# A minibinder against a dehydrogenase NAD-binding domain

The target is a D-isomer specific 2-hydroxyacid dehydrogenase NAD-binding domain-containing protein from Hyphomicrobiales.

Target sequence: MTLGLLLATVREIPQADRYLRAGKWEAAPFPLGATLRDRSIGIVGMGRIGRAIGRRIEAFGRPVAYHSRRPAADCPYRHYPDLVALARDVDTLILILPGGPETKGLVGREVLAALGPEGILINVARGSVVDEPALVDALVNRTIRAAGLDVFADEPHVPEALMGLDNVVLLPHVGSATHHTRGAMGQLVVDNVKSWFAGTGPVTPVAETPASR

Starting binder, 92 residues: MLLDSALVQVGPYVYKSMELWEEDEPDGNTIATVEVYDVYTEEVWVDVDFIERPDGSIEMEGYMGEEAVDELLEFFNDPRVQEKALRGFANR

Structure prediction before any mutation:
Amino acid sequence: MTLGLLLATVREIPQADRYLRAGKWEAAPFPLGATLRDRSIGIVGMGRIGRAIGRRIEAFGRPVAYHSRRPAADCPYRHYPDLVALARDVDTLILILPGGPETKGLVGREVLAALGPEGILINVARGSVVDEPALVDALVNRTIRAAGLDVFADEPHVPEALMGLDNVVLLPHVGSATHHTRGAMGQLVVDNVKSWFAGTGPVTPVAETPASR
Amino acid sequence: MLLDSALVQVGPYVYKSMELWEEDEPDGNTIATVEVYDVYTEEVWVDVDFIERPDGSIEMEGYMGEEAVDELLEFFNDPRVQEKALRGFANR
């Protein structure tokens, strides 16, 4: 999903589809969009998902750098402990940090300004990672070029200002996210973590997971 | 360095990997990291650092999934839990 949203945003695929269906192509060519070929990619969050995305982008031949508070073990990409410095040095940021109180608003006005007018932001993490009013302002004023968003700060509410913009791709949380079922499954994750820390091992351990089903 | 890991099944086709990492920083900090993520979707549920400074103070930073936040936040704020993360589960 992350690479799909990246390509859709860079190449303006949904916008081009709407342009054609509106009959506009008969009157004028669709304006040329950006291409991934010349973009530099910053990944914010270099956990398991970040490493997988980095390998896929590297396979496209694009340079990859990342931000995390500390360097990721065995990671071949350039580490930036300062997110603003990363945003200044790349033209594309991909957010794959989990949400939470500690990452709330991590991507704010300063980061967006540093990313710059050719900047593209991809958020498939959590909406709370971005200062959403600042992002809206940045997209409206073209402080950044475009964004691809699969998550929002107050889902399923999407800011009305985003709905009319032609430089944003909006998805209704369809990436790798599953709606976490409140109750038994969530509680069982909590119970497994607590039991694991207690030294008694997890509650529902398995030796290995089945192949992809 | 990975200190411990476990795989768990929490639903009919729902599996989580749980990992405990530890790293010493050049400035004298010790960092223990707890990661919990879905094996198939790769969605991260927990990614929390416990940072022990040279003076022995401990700071917690990171992320927990929304439906688990309140209970796990309370659990991870317990100094005994933080110490277990920093010293590894083999520390009695």

The target's site includes a hydrophobic helical face (V189, V190, V193, W196, F197), a loop offering backbone hydrogen bonds (T204 to V206), a loop around P98, and several arginines. All structures and binding outcomes here are computed, not measured. Each mutant is compared with the parent, the best design up to that point.

## V44A, E71M and K84Q

Next to the parent, this mutant is predicted to bind far worse. In the parent, V44 rests on target P98, E71 bonds to target Q187 and K194, and K84 hydrogen-bonds to the target backbone at F197 and A198. The mutant has no reliable pose, so the loss cannot be traced, and the starting design remains the parent.

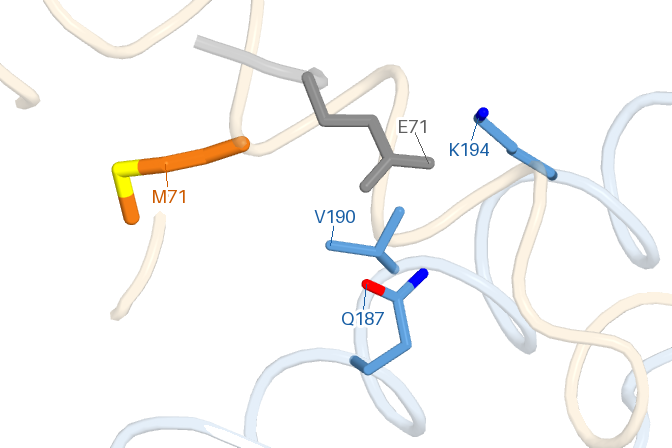
E71M overlaid on the parent's pose near target Q187, V190 and K194, with the old side chain gray, the new one orange and target residues blue. In every panel, a dashed line is a polar contact in that particular model; the discussion ignores those that don't recur across predictions.

## Y13D and R87Q

Predicted binding improves, and both substitutions carry forward. Position 13 only grazes the target, at R213 before and G175 after, and position 87 makes no lasting contact. Elsewhere, binder E23 gains a salt bridge to target R48 and binder E66 a backbone hydrogen bond to target G99, while Y15 and K16 lose packing. Any benefit seems indirect.

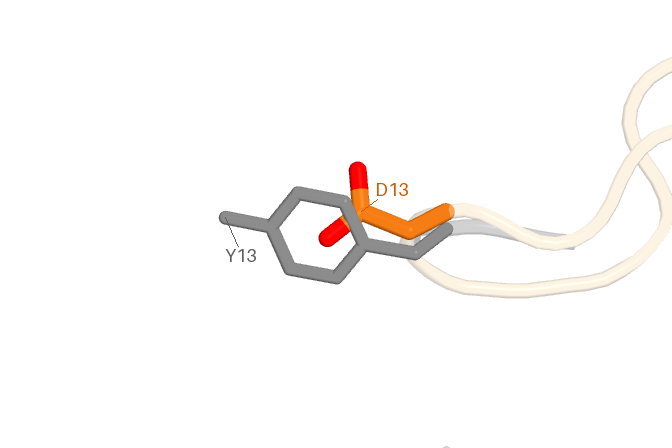
Y13D, with the old binder overlaid on the new pose and no target residue near enough to draw.

## D13Y, V14S, Y63L and L72F

With these substitutions, modelled binding rises, and the mutant becomes the parent. F72 keeps leucine's contacts with target V190 and V193 and adds V189, plausibly covering the hydrophobic helix more fully. L63 retains target P98, E102 and T103 but releases R69. S14 touches target M185 as valine did, and the restored Y13 stays peripheral. No single substitution can be credited.

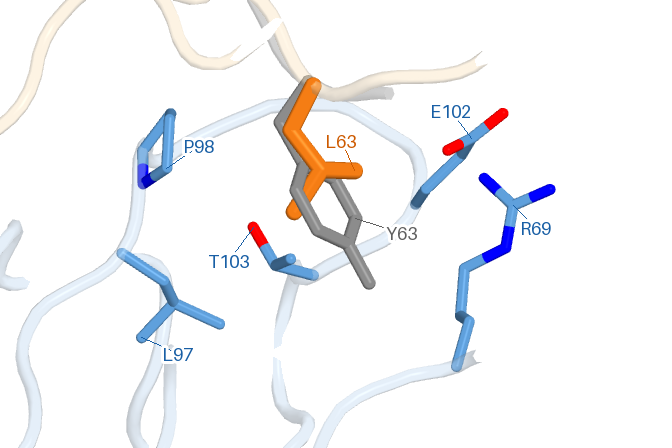
Y63L beside target R69, L97, P98, E102 and T103.

## S5K and E35R

Against the parent, this pair likely loses heavily on binding and is discarded. E35 packs on target G47 and R48 and hydrogen-bonds to the R48 backbone; R35 holds no lasting contact, and binder E23 loses its salt bridge to R48. Repulsion between arginines is a reasonable inference, although K5, which gives up serine's faint touch on target W196, may contribute.

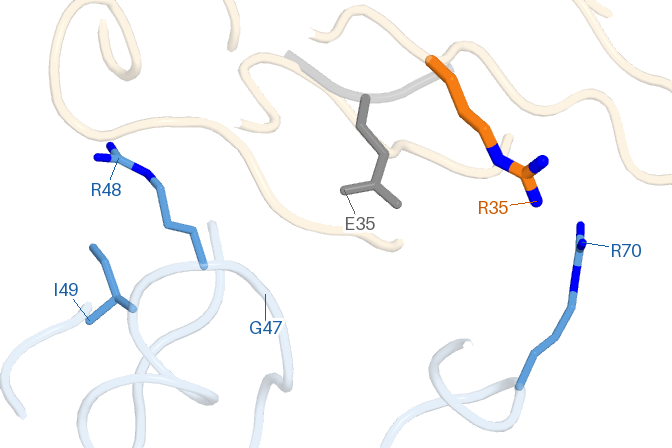
E35R near target G47, R48, I49 and R70.

## S14L, E35D, L63I and E66Q

These substitutions greatly hurt predicted binding, so the parent stands. E66 bonds to target G99, R126 and S128, whereas neutral Q66 cannot form a salt bridge and merely brushes R126 and H173. I63 loses leucine's packing on target P98, E102 and T103, and D35 scarcely reaches target R48. L14 still meets target M185. The cost may be spread over several weakened contacts.

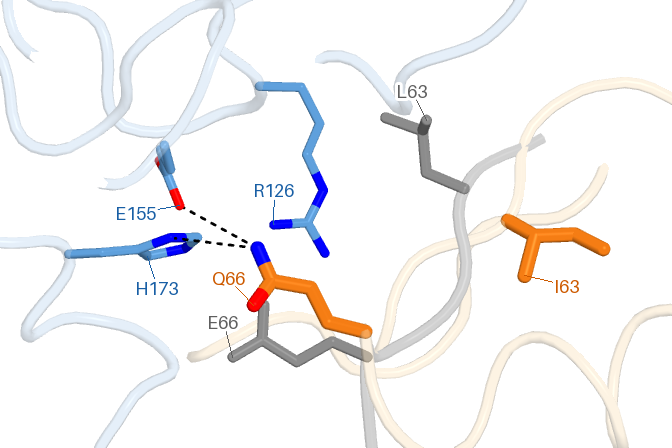
E66Q and L63I with target R126, E155 and H173, the old binder overlaid on the new pose.

## E35D, Y37W and E83R

This trio probably leaves the binder holding the target less tightly, and it is not kept. D35 trades a hydrogen bond to the target R48 backbone for a salt bridge with that residue. W37 adds target R48 to tyrosine's contact with I49, and position 83 stays off the interface. These changes look harmless, but binder S14 loses target M185, and binder E43 its hydrogen bond to target H173.

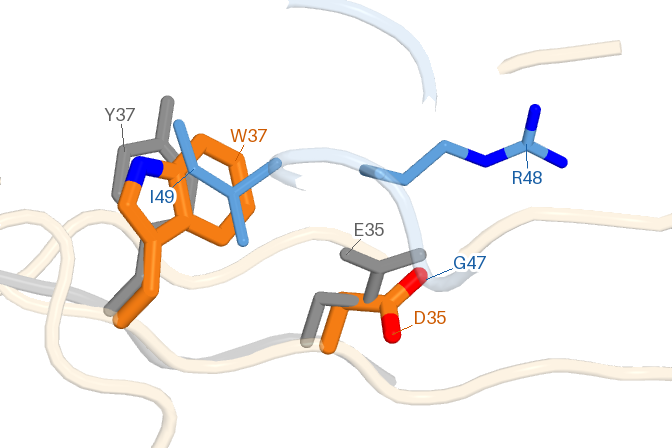
E35D and Y37W beside target G47, R48 and I49.

## K16F and Y37W

Compared with the parent, this mutant is predicted to bind worse and is set aside. Both positions keep their target partners, V189 for 16 and I49 for 37, so the larger rings find nothing new. Binder S14 again loses target M185 while binder T41 gains target G175. Tryptophan is common to both mutants and may cause this rearrangement, but it is never tested alone.

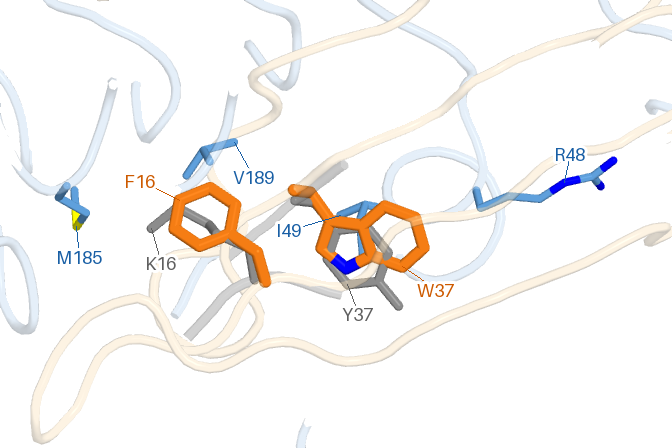
K16F and Y37W with target R48, I49, M185 and V189.

## Y13Q, V44L, E71D and A85V

Computed binding is severely impaired, and the parent is retained. V44 nestles among target I49, I96, L97 and P98, and A85 lies against target F197, so larger side chains may crowd both spots. Aspartate may be too short for E71's bonds to target Q187 and K194, while Y13 has little contact to lose. Without a trustworthy pose, these remain conjectures.

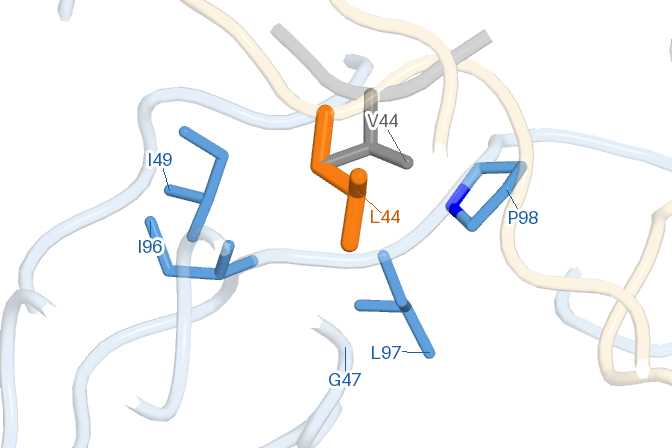
V44L overlaid on the parent's pose among target G47, I49, I96, L97 and P98.

## L20H, E23D and E67R

Predicted binding drops sharply, and none of these substitutions is kept. In the parent, L20 packs on target W196, E23 pairs with target R48, and E67 forms salt bridges with target R126 and R182. Placing arginine between those positive charges is an obvious suspect, but no dependable pose emerges to distinguish it from the more polar H20 or shorter D23.

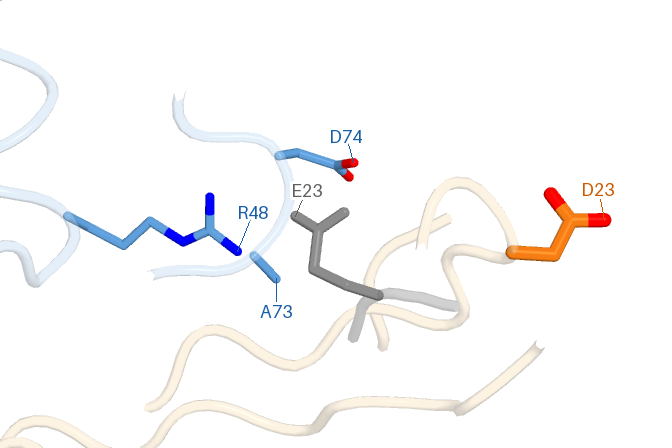
E23D overlaid on the parent's pose near target R48, A73 and D74.

## L20M and L63Y

This pair likely loses to the parent by a wide margin on binding and is dropped. M20 keeps target W196 and adds F197, but Y63 only skims target P98 and R126, losing leucine's packing. The pose shifts, and binder V10 and S14 leave target M185. Tyrosine packed well at 63 in earlier parents, so any misfit presumably depends on the surrounding substitutions.

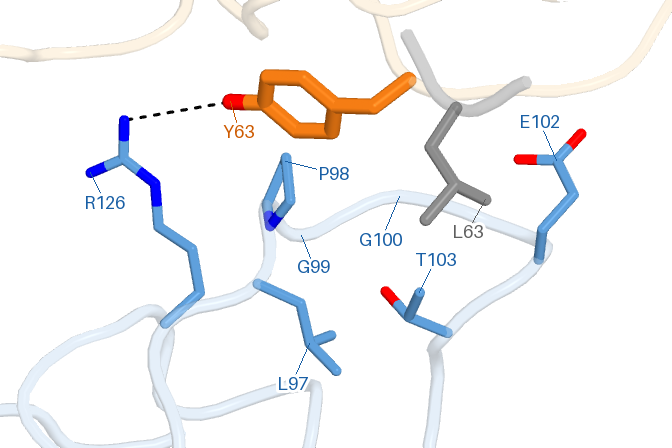
L63Y near target L97, P98, G99, G100, E102, T103 and R126.

## E35D, M64Y and G65A

These substitutions help predicted binding, and all carry forward. D35 preserves glutamate's packing on target R48 and its hydrogen bond to that backbone, while positions 64 and 65 still only graze the target's P98 loop. Elsewhere, binder L7 gains target T209 and binder E66 loses its salt bridge to target R126. The contacts do not explain the gain, and E35D has also appeared in mutants that fared worse.

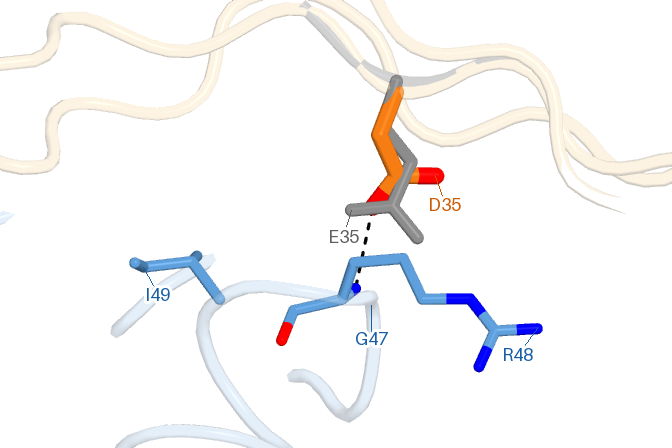
E35D beside target G47, R48 and I49.

## D4V and S5K

The binder probably holds the target far less tightly with this pair, so the parent stays. V4 replaces aspartate's hydrogen bond to target W196 with packing on W196 and P202, and K5 gains a backbone hydrogen bond to target T209. However, binder A6 loses target P202 and L7 loses T209, suggesting that the first strand sits less well.

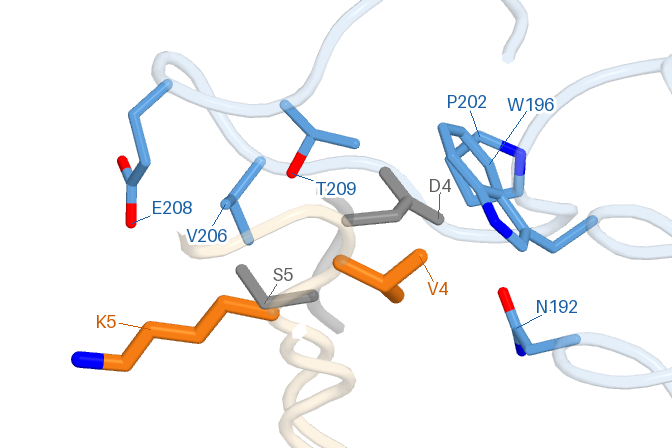
D4V and S5K with target N192, W196, P202, V206, E208 and T209, the old binder overlaid on the new pose.

## D35E, E42Y, V44D and E67V

Beside the parent, this mutant is expected to bind far worse, and it is discarded. E42Y and E67V remove charges that pair with target R56 and with R126 and R182, respectively. V44D introduces charge against hydrophobic target I96, L97 and P98, whereas D35E restores a previously tolerated residue. No credible pose is available to apportion the loss.

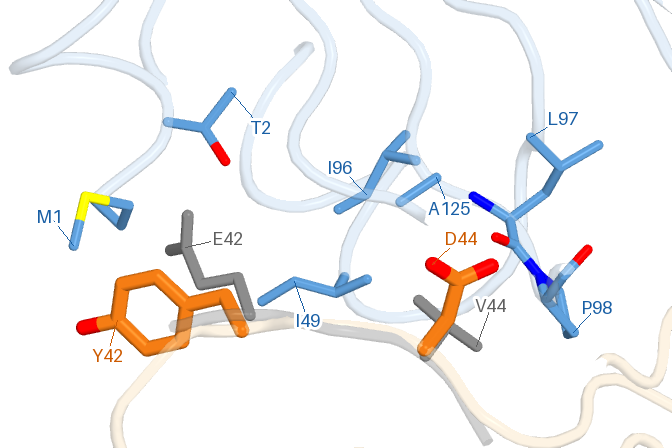
E42Y and V44D overlaid on the parent's pose near target M1, T2, I49, I96, L97, P98 and A125.

## V46A and E71L

Modelled binding is strongly impaired, leaving the parent in place. L71 packs on target Q187 and V190 but cannot reproduce glutamate's hydrogen bond to Q187 or salt bridge to K194. A46 loses valine's faint contact with target P98. The pose shifts and binder D35 loses its hydrogen bond to target R48, consistent with E71 helping to anchor the binder, though V46A may share responsibility.

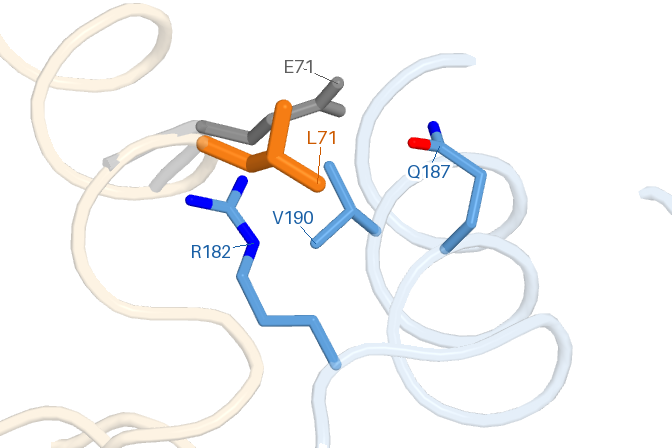
E71L near target R182, Q187 and V190, with the old binder overlaid on the new pose.

## V8M, E61K, A65N and F89M

Predicted binding falls steeply, and the mutant is not kept. M8 retains target N192 but exchanges P202 and T204 for V189, while neighbouring L7 loses its backbone hydrogen bond to target V206. The longer side chain may disturb strand pairing. K61 brings positive charge against target R70, N65 remains peripheral, and M89 keeps phenylalanine's target partners, W196 and F197.

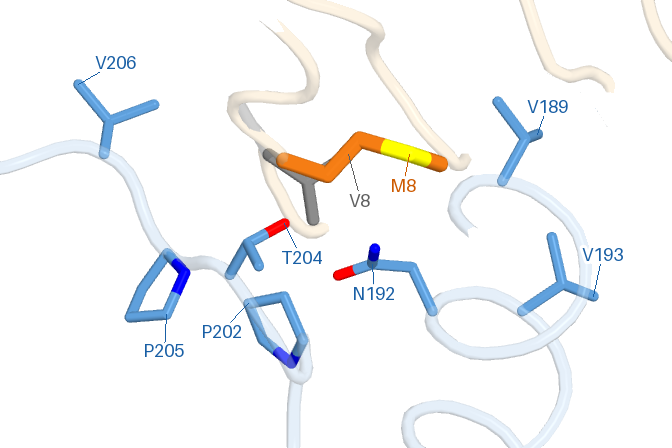
V8M among target V189, N192, V193, P202, T204, P205 and V206.

## The resulting design

The best design is the parent produced by E35D, M64Y and G65A, which also carries V14S, Y63L, L72F and R87Q. Its modelled interface is confident, and it is predicted to bind far better than the start.

Final sequence: MLLDSALVQVGPYSYKSMELWEEDEPDGNTIATVDVYDVYTEEVWVDVDFIERPDGSIEMEGLYAEEAVDEFLEFFNDPRVQEKALQGFANR

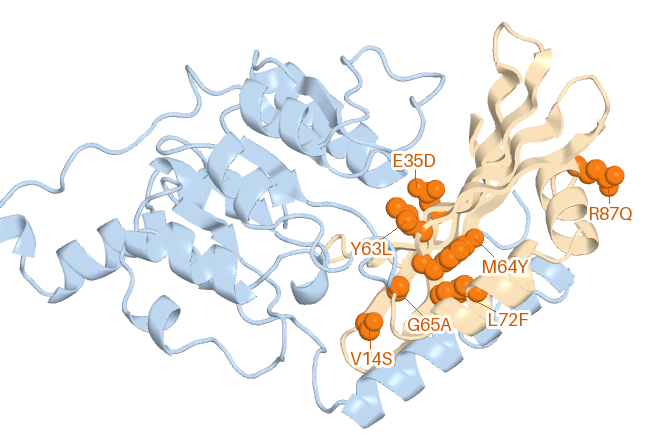
The final complex, with the target pale blue, the binder pale orange and side chains that differ from the start as orange spheres.

## What this target wants from a binder

The predictions favor hydrophobic cover for the target helix from V189 to F197, supplied by binder M18, L20, F72, F75, F76 and F89. Alongside it, binder L7 and Q9 pair with the target backbone at V206 and T204, with compact V8 between them. Near target P98, valine at 44 and leucine at 63 fit the modelled surface.

Around these patches, the predictions favor acidic binder residues: E23 and an aspartate or glutamate at 35 for target R48, E42 for R56, E43 and E67 for R126 and R182, and E71 for Q187 and K194. Binder E66 holds the target at G99 and S128.

Because substitutions come in groups, the cautions are inferences. The predictions argue against positive charge facing the target's arginines, replacing E71 or V44, lysine at 5, tryptophan at 37, and extra bulk at 8.